Researcher: A helical tryptophan, with acidic residues and glutamines nearby, marks the site on our target, a Family 562 protein from Thermoproteaceae.

The target sequence is: MHSLYQKARCPFCGVEFNASIKSVVGDEAEVACPNGHVFTISISNSDFVLDCEIRDWERFSLLPQSTQQAVLEVIQSGRVPPDMQALMRRLRDAGVVVCT

The starting minibinder, 93 residues long, is: NEFFELGRAYVKGEKSKKEILKAVKEVARDKLKKYPNFQLSLYSMITLLEGLRPTNKELDEVVEVMSKVLADQPEEYRNRFEQVVAKIRRRNQ

Co-folded model of the target and the binder:
Amino acid sequence: MHSLYQKARCPFCGVEFNASIKSVVGDEAEVACPNGHVFTISISNSDFVLDCEIRDWERFSLLPQSTQQAVLEVIQSGRVPPDMQALMRRLRDAGVVVCT
Amino acid sequence: NEFFELGRAYVKGEKSKKEILKAVKEVARDKLKKYPNFQLSLYSMITLLEGLRPTNKELDEVVEVMSKVLADQPEEYRNRFEQVVAKIRRRNQ
């Protein structure tokens, strides 16, 4: 499992880069461009994964098996498909999945 | 698969890390390849193992079991398991 990164464009210098996402507050993360400018980005659902683990196995076990598989693949691959965005957010907010 | 119950028992404090790691090795050796959904079961075990925060000695015991279990499986599964092992060892430094 690895830190999530996301393509971003610096609003100050225009440089495009792969921003390393270390922490998330709500749907946003603070990032720094290569030139040292700091700004906030909205988290892209297609490329967002933090270092995550299952914390509530009981609730996780109640999900359909296809959903369980998709969640585990997200955690292990480091990428969130668009159709998994809402579920992963709900699981994180409910404490079923914990990300750092 | 049985890894979900082991995860639940650990988080609830019903079984110690030592008891869970022993069970992980036993289920991996005896049942993992027999589950209908091998990928789901393997990834469940890997996620549980990472959350247990095993020492390097404890991890070595699991690696020994898994090297045999994965020997006849697609290379992608061995690669994924080795990636998680490396991650755990880095955390232990």

Modeller: All structures and binding effects here are computed predictions, not experimental findings. Each candidate is compared with the parent sequence, the best design so far. Mutated residues belong to the binder, and the partners they touch belong to the target.

Researcher: Gln39 in helix 3 hydrogen-bonds to Gln69, and Arg91 in helix 5 forms a salt bridge with Asp51. Gain, loss or no change from Gln39Tyr + Arg91Lys?

Modeller: A large predicted loss. No reliable bound arrangement emerges, so neither mutation can be singled out.

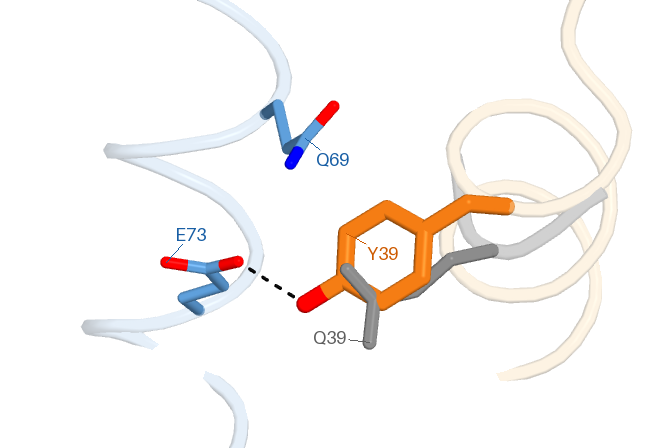
Gln39Tyr near Gln69 and Glu73, with the old side chain gray, the new one orange and target residues blue. Here and below, any dashes link polar atoms that lie close in one sampled model; the text follows the consensus of the predictions, so the two can differ.

Researcher: Is Arg91His alone, at that salt bridge, bad news for binding?

Modeller: Yes, very bad news in the prediction, with no dependable placement. Histidine is shorter and mostly neutral, so it probably cannot hold Asp51.

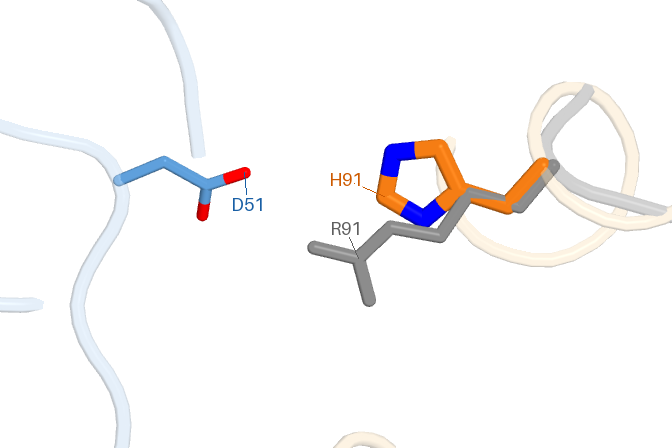
Arg91His, overlaid on the parent's pose, near target Asp51.

Researcher: In helix 3, Ser44 grazes Trp57 and Leu72, and Leu48 rests on Trp57. Lys87 in helix 5 pairs with Asp51. Does Ser44Arg + Leu48Lys + Lys87Ala compromise recognition?

Modeller: Yes, predicted recognition is severely compromised, and the docking is uncertain. Charges beside hydrophobic residues and a removed salt bridge could each contribute.

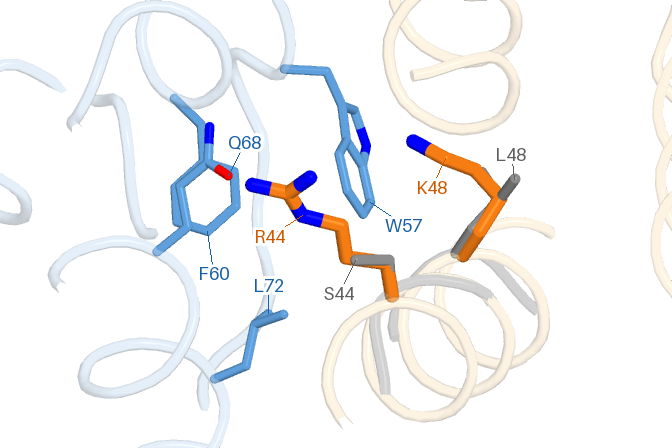
Ser44Arg + Leu48Lys, overlaid on the parent's pose, near target Trp57, Phe60 and Leu72.

Researcher: Phe4 in helix 1 lies against Trp57, Phe60, Ser61 and Gln68. Gain, loss or no change from Phe4Tyr + Lys87Arg, which also alters an Asp51 partner?

Modeller: A large computed loss. Both mutations are conservative, and without a trustworthy complex the cause stays open.

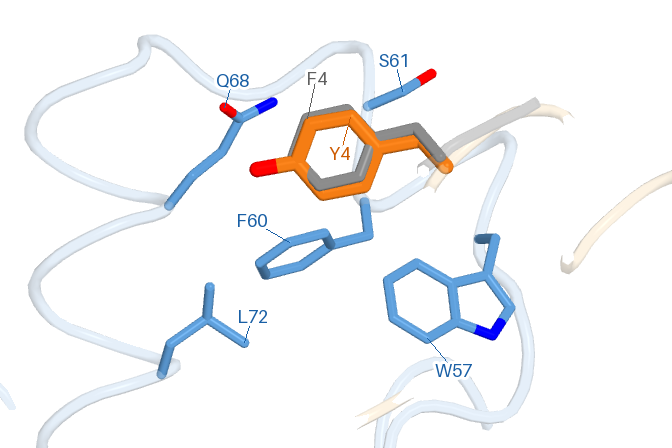
Phe4Tyr, overlaid on the parent's pose, near target Trp57, Phe60 and Gln68.

Researcher: Gln39 bonds to Gln69, while Ile46 in helix 3 only brushes Gln76. Is Gln39Lys + Ile46Leu bad news?

Modeller: No, it's predicted good news, and this becomes the parent sequence. Lys39 still touches Gln69 and forms a salt bridge with Glu73, while Leu46 stays peripheral. The charge pair is the likelier reason, though it isn't isolated.

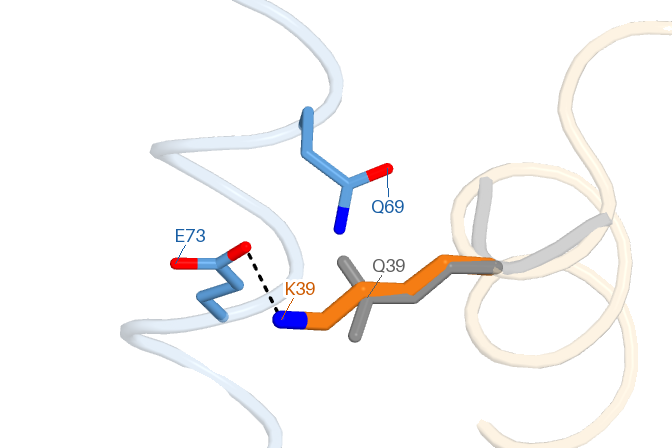
Gln39Lys near target Gln69 and Glu73.

Researcher: Leu40 in helix 3 contacts Gln65, Gln68 and Gln69, its backbone bonding to Gln69. Leu46 skims Gln76. Does Leu40Phe + Leu46Arg compromise recognition?

Modeller: Yes, modelled recognition suffers badly, with no convincing fit. The ring may crowd the glutamines, or arginine may be poorly accommodated.

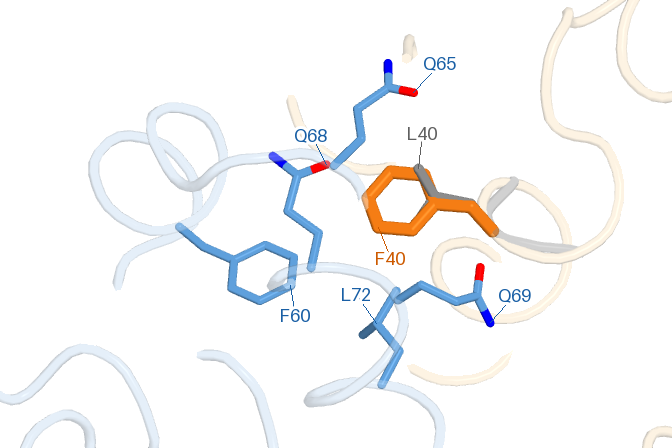
Leu40Phe, overlaid on the parent's pose, near target Gln65, Gln68 and Gln69.

Researcher: Phe4Leu + Leu40Asn changes residues on the target's aromatic patch and glutamine cluster. Gain, loss or no change?

Modeller: A large predicted loss. Leu4 keeps Trp57 and Phe60 but loses Ser61 and Gln68, and Asn40 retains only packing against Gln69. Both probably cover too little surface.

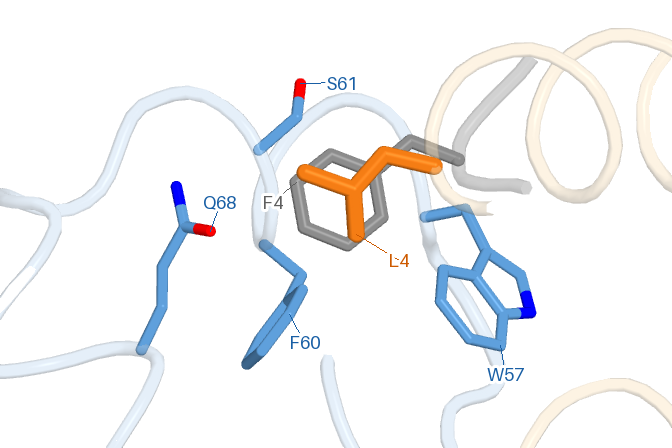
Phe4Leu near target Trp57, Phe60, Ser61 and Gln68.

Researcher: Lys39 pairs with Glu73, and Lys87 with Asp51. Is Lys39Leu + Lys87Arg bad news?

Modeller: Yes, it's bad news for predicted binding. Leu39 merely grazes Gln69, and Arg87 grazes Gln76. Both salt bridges and Leu40's backbone bond disappear, which plausibly explains it. Keeping a charge doesn't guarantee keeping its partner.

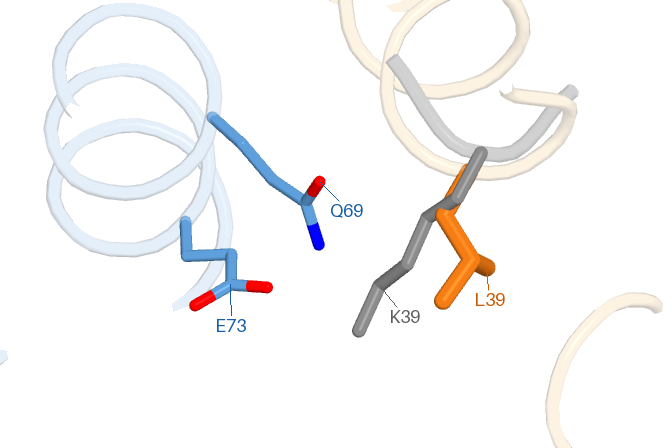
Lys39Leu near target Gln69 and Glu73.

Researcher: Does Phe4Val + Lys39Tyr, replacing the ring on the aromatic patch and Glu73's partner, compromise recognition?

Modeller: Yes, computed recognition is compromised. Val4 reaches only Trp57 and Ser61, Tyr39 hardly meets Gln69, and Leu40's backbone bond goes. Binder Asn37 gains a hydrogen bond to Gln69 and Leu46 settles against Gln76, apparently without compensating.

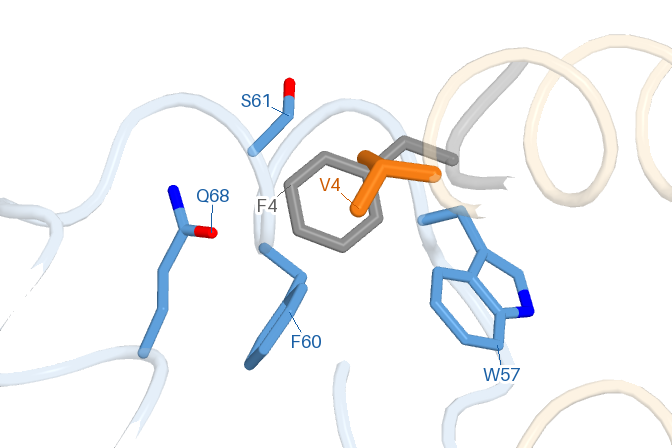
Phe4Val near target Trp57, Phe60, Ser61 and Gln68.

Researcher: Thr47 in helix 3 sits against Ile54, Trp57 and Leu72 and hydrogen-bonds to Gln76, while Phe4 covers the aromatic patch. Gain, loss or no change from Phe4Tyr + Thr47Ser?

Modeller: A predicted loss. Tyr4 keeps the ring's contacts and adds a hydrogen bond to Gln68, but Ser47 only skims its neighbours. Threonine's methyl group is probably missed.

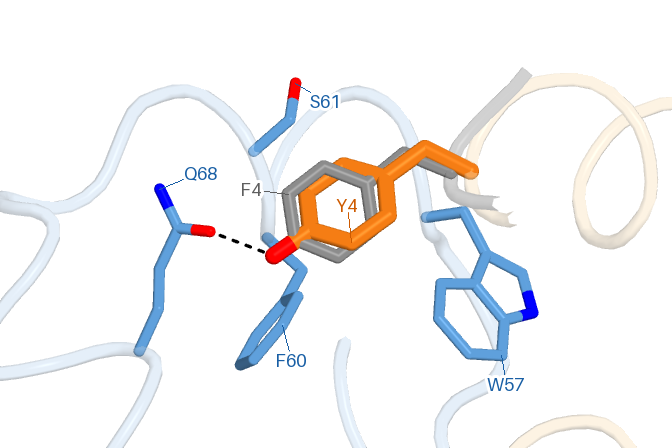
Phe4Tyr near target Trp57, Phe60, Ser61 and Gln68.

Researcher: Is Leu40Asn alone, where leucine lies along the glutamines, bad news?

Modeller: Yes, very bad news for modelled binding, and the candidate has no reliable placement. Glutamines have nonpolar stems, which leucine likely covers better than a small polar amide can.

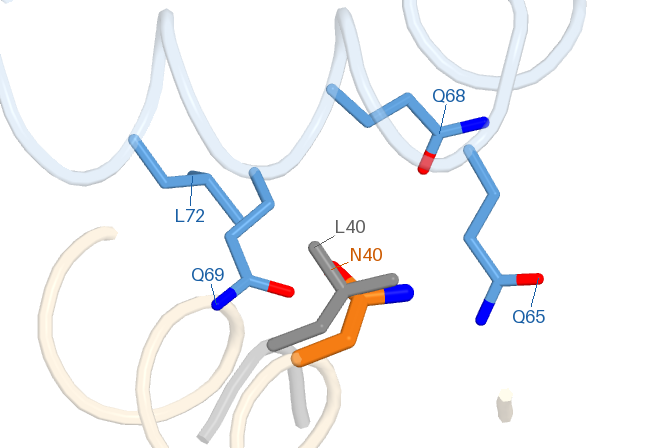
Leu40Asn near target Gln65, Gln68, Gln69 and Leu72.

Researcher: Does Lys39Gln + Leu40Asn, which also replaces Glu73's charged partner, compromise recognition?

Modeller: Yes, severely, by prediction. Gln39 hydrogen-bonds to Glu73, but Asn40 makes only glancing contacts and binder Thr47 leaves Leu72. This fits a need for leucine's packing at position 40.

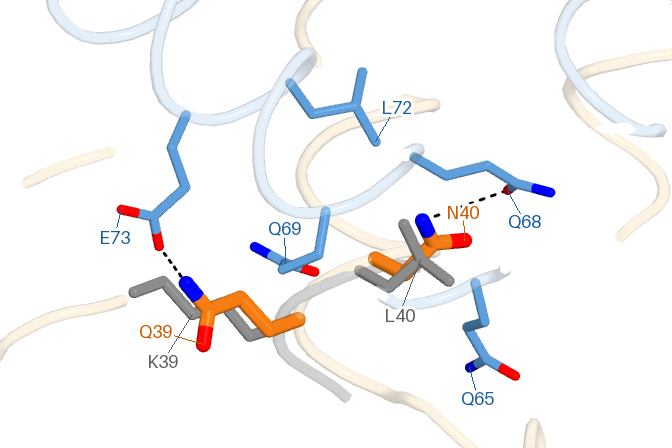
Lys39Gln + Leu40Asn near target Gln68, Gln69 and Glu73.

Researcher: Arg8 in helix 1 leans on Glu58, and Leu46 brushes Gln76. Gain, loss or no change from Arg8Leu + Leu46Tyr?

Modeller: A large expected loss. Leu8 and Tyr46 touch the same partners much as before, so the contacts don't explain it.

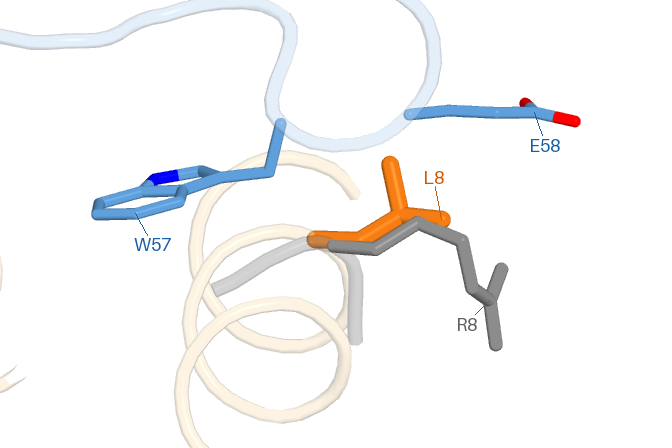
Arg8Leu near target Trp57 and Glu58.

Researcher: Is Phe4Tyr by itself, at the ring spanning Trp57, Phe60, Ser61 and Gln68, bad news?

Modeller: No, it's good news in the prediction, and the parent sequence takes it on. The ring keeps its contacts, and the hydroxyl's bond to Gln68 probably helps. Binder Thr47 gains Ile75, Val84 meets Gln76, and Lys87 bonds to Ile75's backbone, though Arg8 loosens from Glu58. This points to Thr47Ser and, less directly, Lys87Arg as the trouble in the earlier Tyr4 candidates.

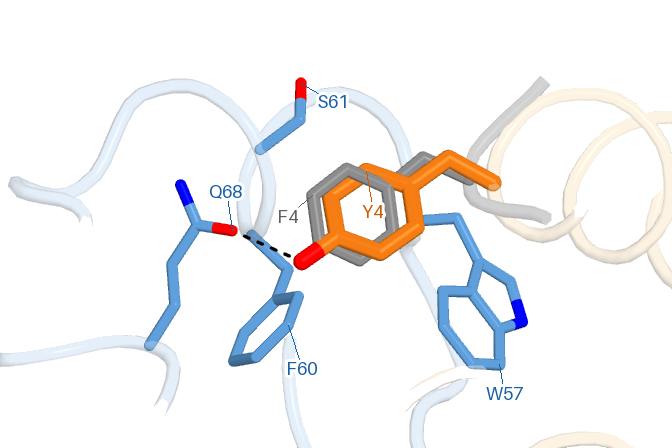
Phe4Tyr near target Trp57, Phe60, Ser61 and Gln68.

Researcher: Leu48 rests on Trp57, and Glu50, also in helix 3, grazes Ile75 and Gln76. Does Leu48Met + Glu50Asp compromise recognition?

Modeller: Yes, predicted recognition falls sharply. Met48 still meets Trp57, but Asp50 sits close to target Asp51, and the new Thr47 and Val84 contacts vanish. Charge repulsion is plausible, although methionine may contribute.

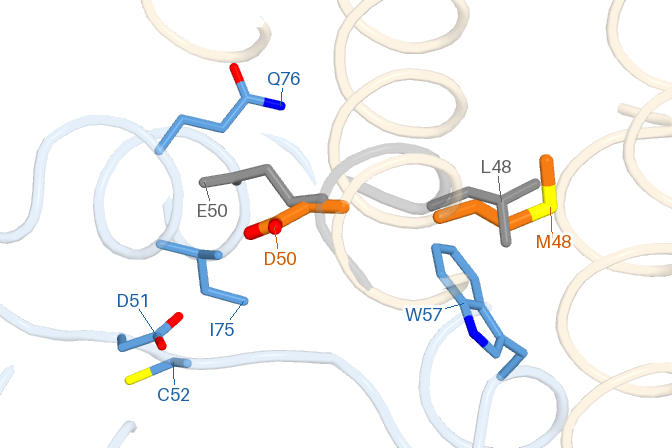
Leu48Met + Glu50Asp near target Asp51, Trp57, Ile75 and Gln76.

Researcher: Beside that loosely engaged Glu50, binder Gly51 scarcely reaches Glu53. Gain, loss or no change from Glu50Leu + Gly51Gln?

Modeller: A computed gain, and both are carried forward. Leu50 lies against Gln76, while Gln51 contacts Glu53 and hydrogen-bonds to Ile54's backbone. Thr47 also picks up contact with Ile54. Removing an acid and filling the space beside glycine could both help.

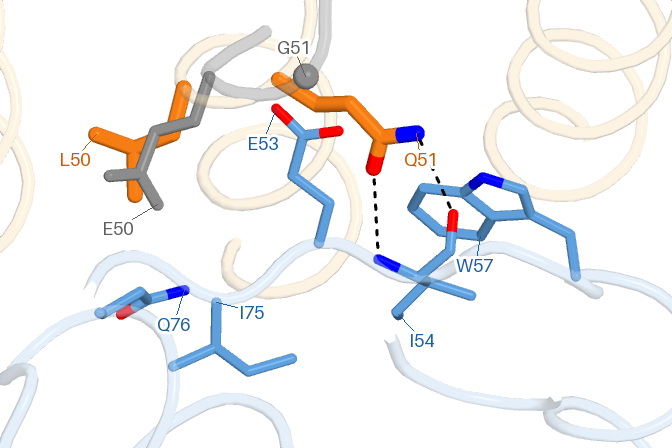
Glu50Leu + Gly51Gln near target Glu53, Ile54 and Gln76.

Researcher: Arg8 now skims Trp57 and Glu58. Tyr43 in helix 3 covers Gln69, Leu72, Glu73 and Gln76, its backbone bonding to Gln76. Ser44 grazes Trp57 and Leu72. Does Arg8Ser + Tyr43Phe + Ser44Leu compromise recognition?

Modeller: No, predicted recognition improves, giving a new parent sequence. Ser8 hydrogen-bonds to Glu58, which also gains a salt bridge from binder Lys12. Phe43 keeps tyrosine's contacts, and Leu44 reaches Phe60 and Leu72, though Tyr4 leaves Trp57. Better hydrophobic filling is a plausible reason, but no mutation earns the credit alone.

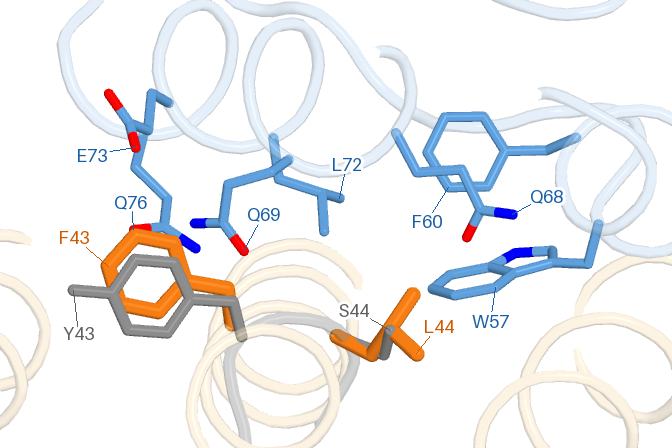
Tyr43Phe + Ser44Leu near target Phe60, Leu72, Glu73 and Gln76.

Researcher: Arg90 in helix 5 has no lasting target contact. Is Arg90Ala bad news?

Modeller: No, it's predicted to be neither good nor bad, so the parent sequence stays. Alanine has no steady partner either, suggesting this position lies outside the interface.

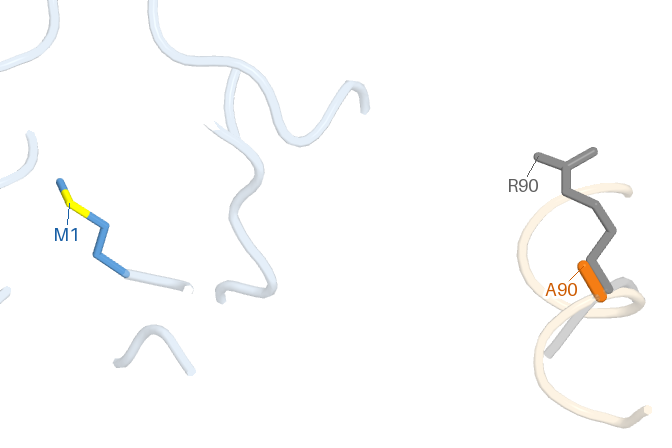
Arg90Ala with target Met1.

Researcher: Phe43 covers Gln69, Leu72, Glu73 and Gln76. Does Phe43Asp compromise recognition?

Modeller: No, modelled recognition is about the same, and the mutation isn't kept. Asp43 hydrogen-bonds to Gln69 and Gln76, retaining Leu72 and the backbone bond. That may offset its closeness to negative Glu73 and the loss of Thr47's contact with Ile54 and binder Arg80's bond to Gln76.

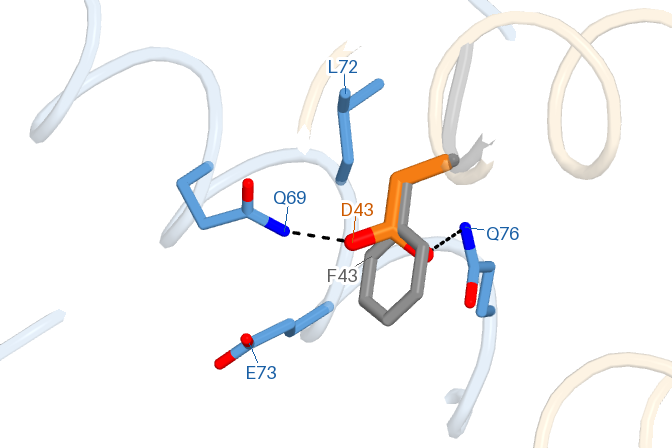
Phe43Asp near target Gln69, Leu72, Glu73 and Gln76.

Researcher: Which candidate ranks best overall?

Modeller: The one carrying Phe4Tyr + Arg8Ser + Gln39Lys + Tyr43Phe + Ser44Leu + Ile46Leu + Glu50Leu + Gly51Gln. Its predicted binding is far better than the start's, and its interface is confidently modelled.

Its sequence is: NEFYELGSAYVKGEKSKKEILKAVKEVARDKLKKYPNFKLSLFLMLTLLLQLRPTNKELDEVVEVMSKVLADQPEEYRNRFEQVVAKIRRRNQ

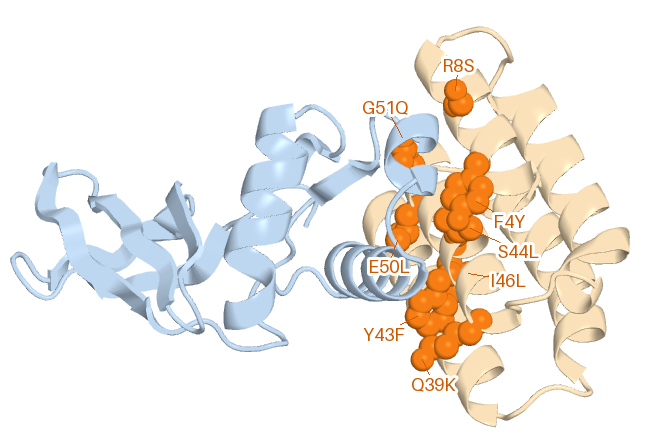
The final complex, target pale blue and binder pale orange, with side chains that differ from the start as orange spheres.

Researcher: What does this target want from a binder?

Modeller: The predictions favor a largely nonpolar face on helix 3: Leu40 against Gln65 and Gln68, Leu44 against Phe60 and Leu72, and Leu48 on Trp57. Thr47 fits among Ile54, Leu72 and Ile75 while bonding to Gln76. Position 43 accepts either a ring or a hydrogen-bonding aspartate. On helix 1, position 4 does best with tyrosine, which both packs and bonds to Gln68.

Around that core, they favor hydrogen-bond donors and positive charges facing the target's acids: Ser8 and Lys12 at Glu58, Arg53 at Glu53, and Arg91 at Asp51. Binder Leu50 and Gln51 extend the contact together. Lys39 belongs to the best design too, although there it touches only Gln69.

They disfavor asparagine at binder position 40, serine at 47 and histidine at 91. From combined mutations, and so less certainly, they also argue against smaller side chains at 4, positive charges at 44 and 48, arginine at 87, and aspartate at 50 beside target Asp51.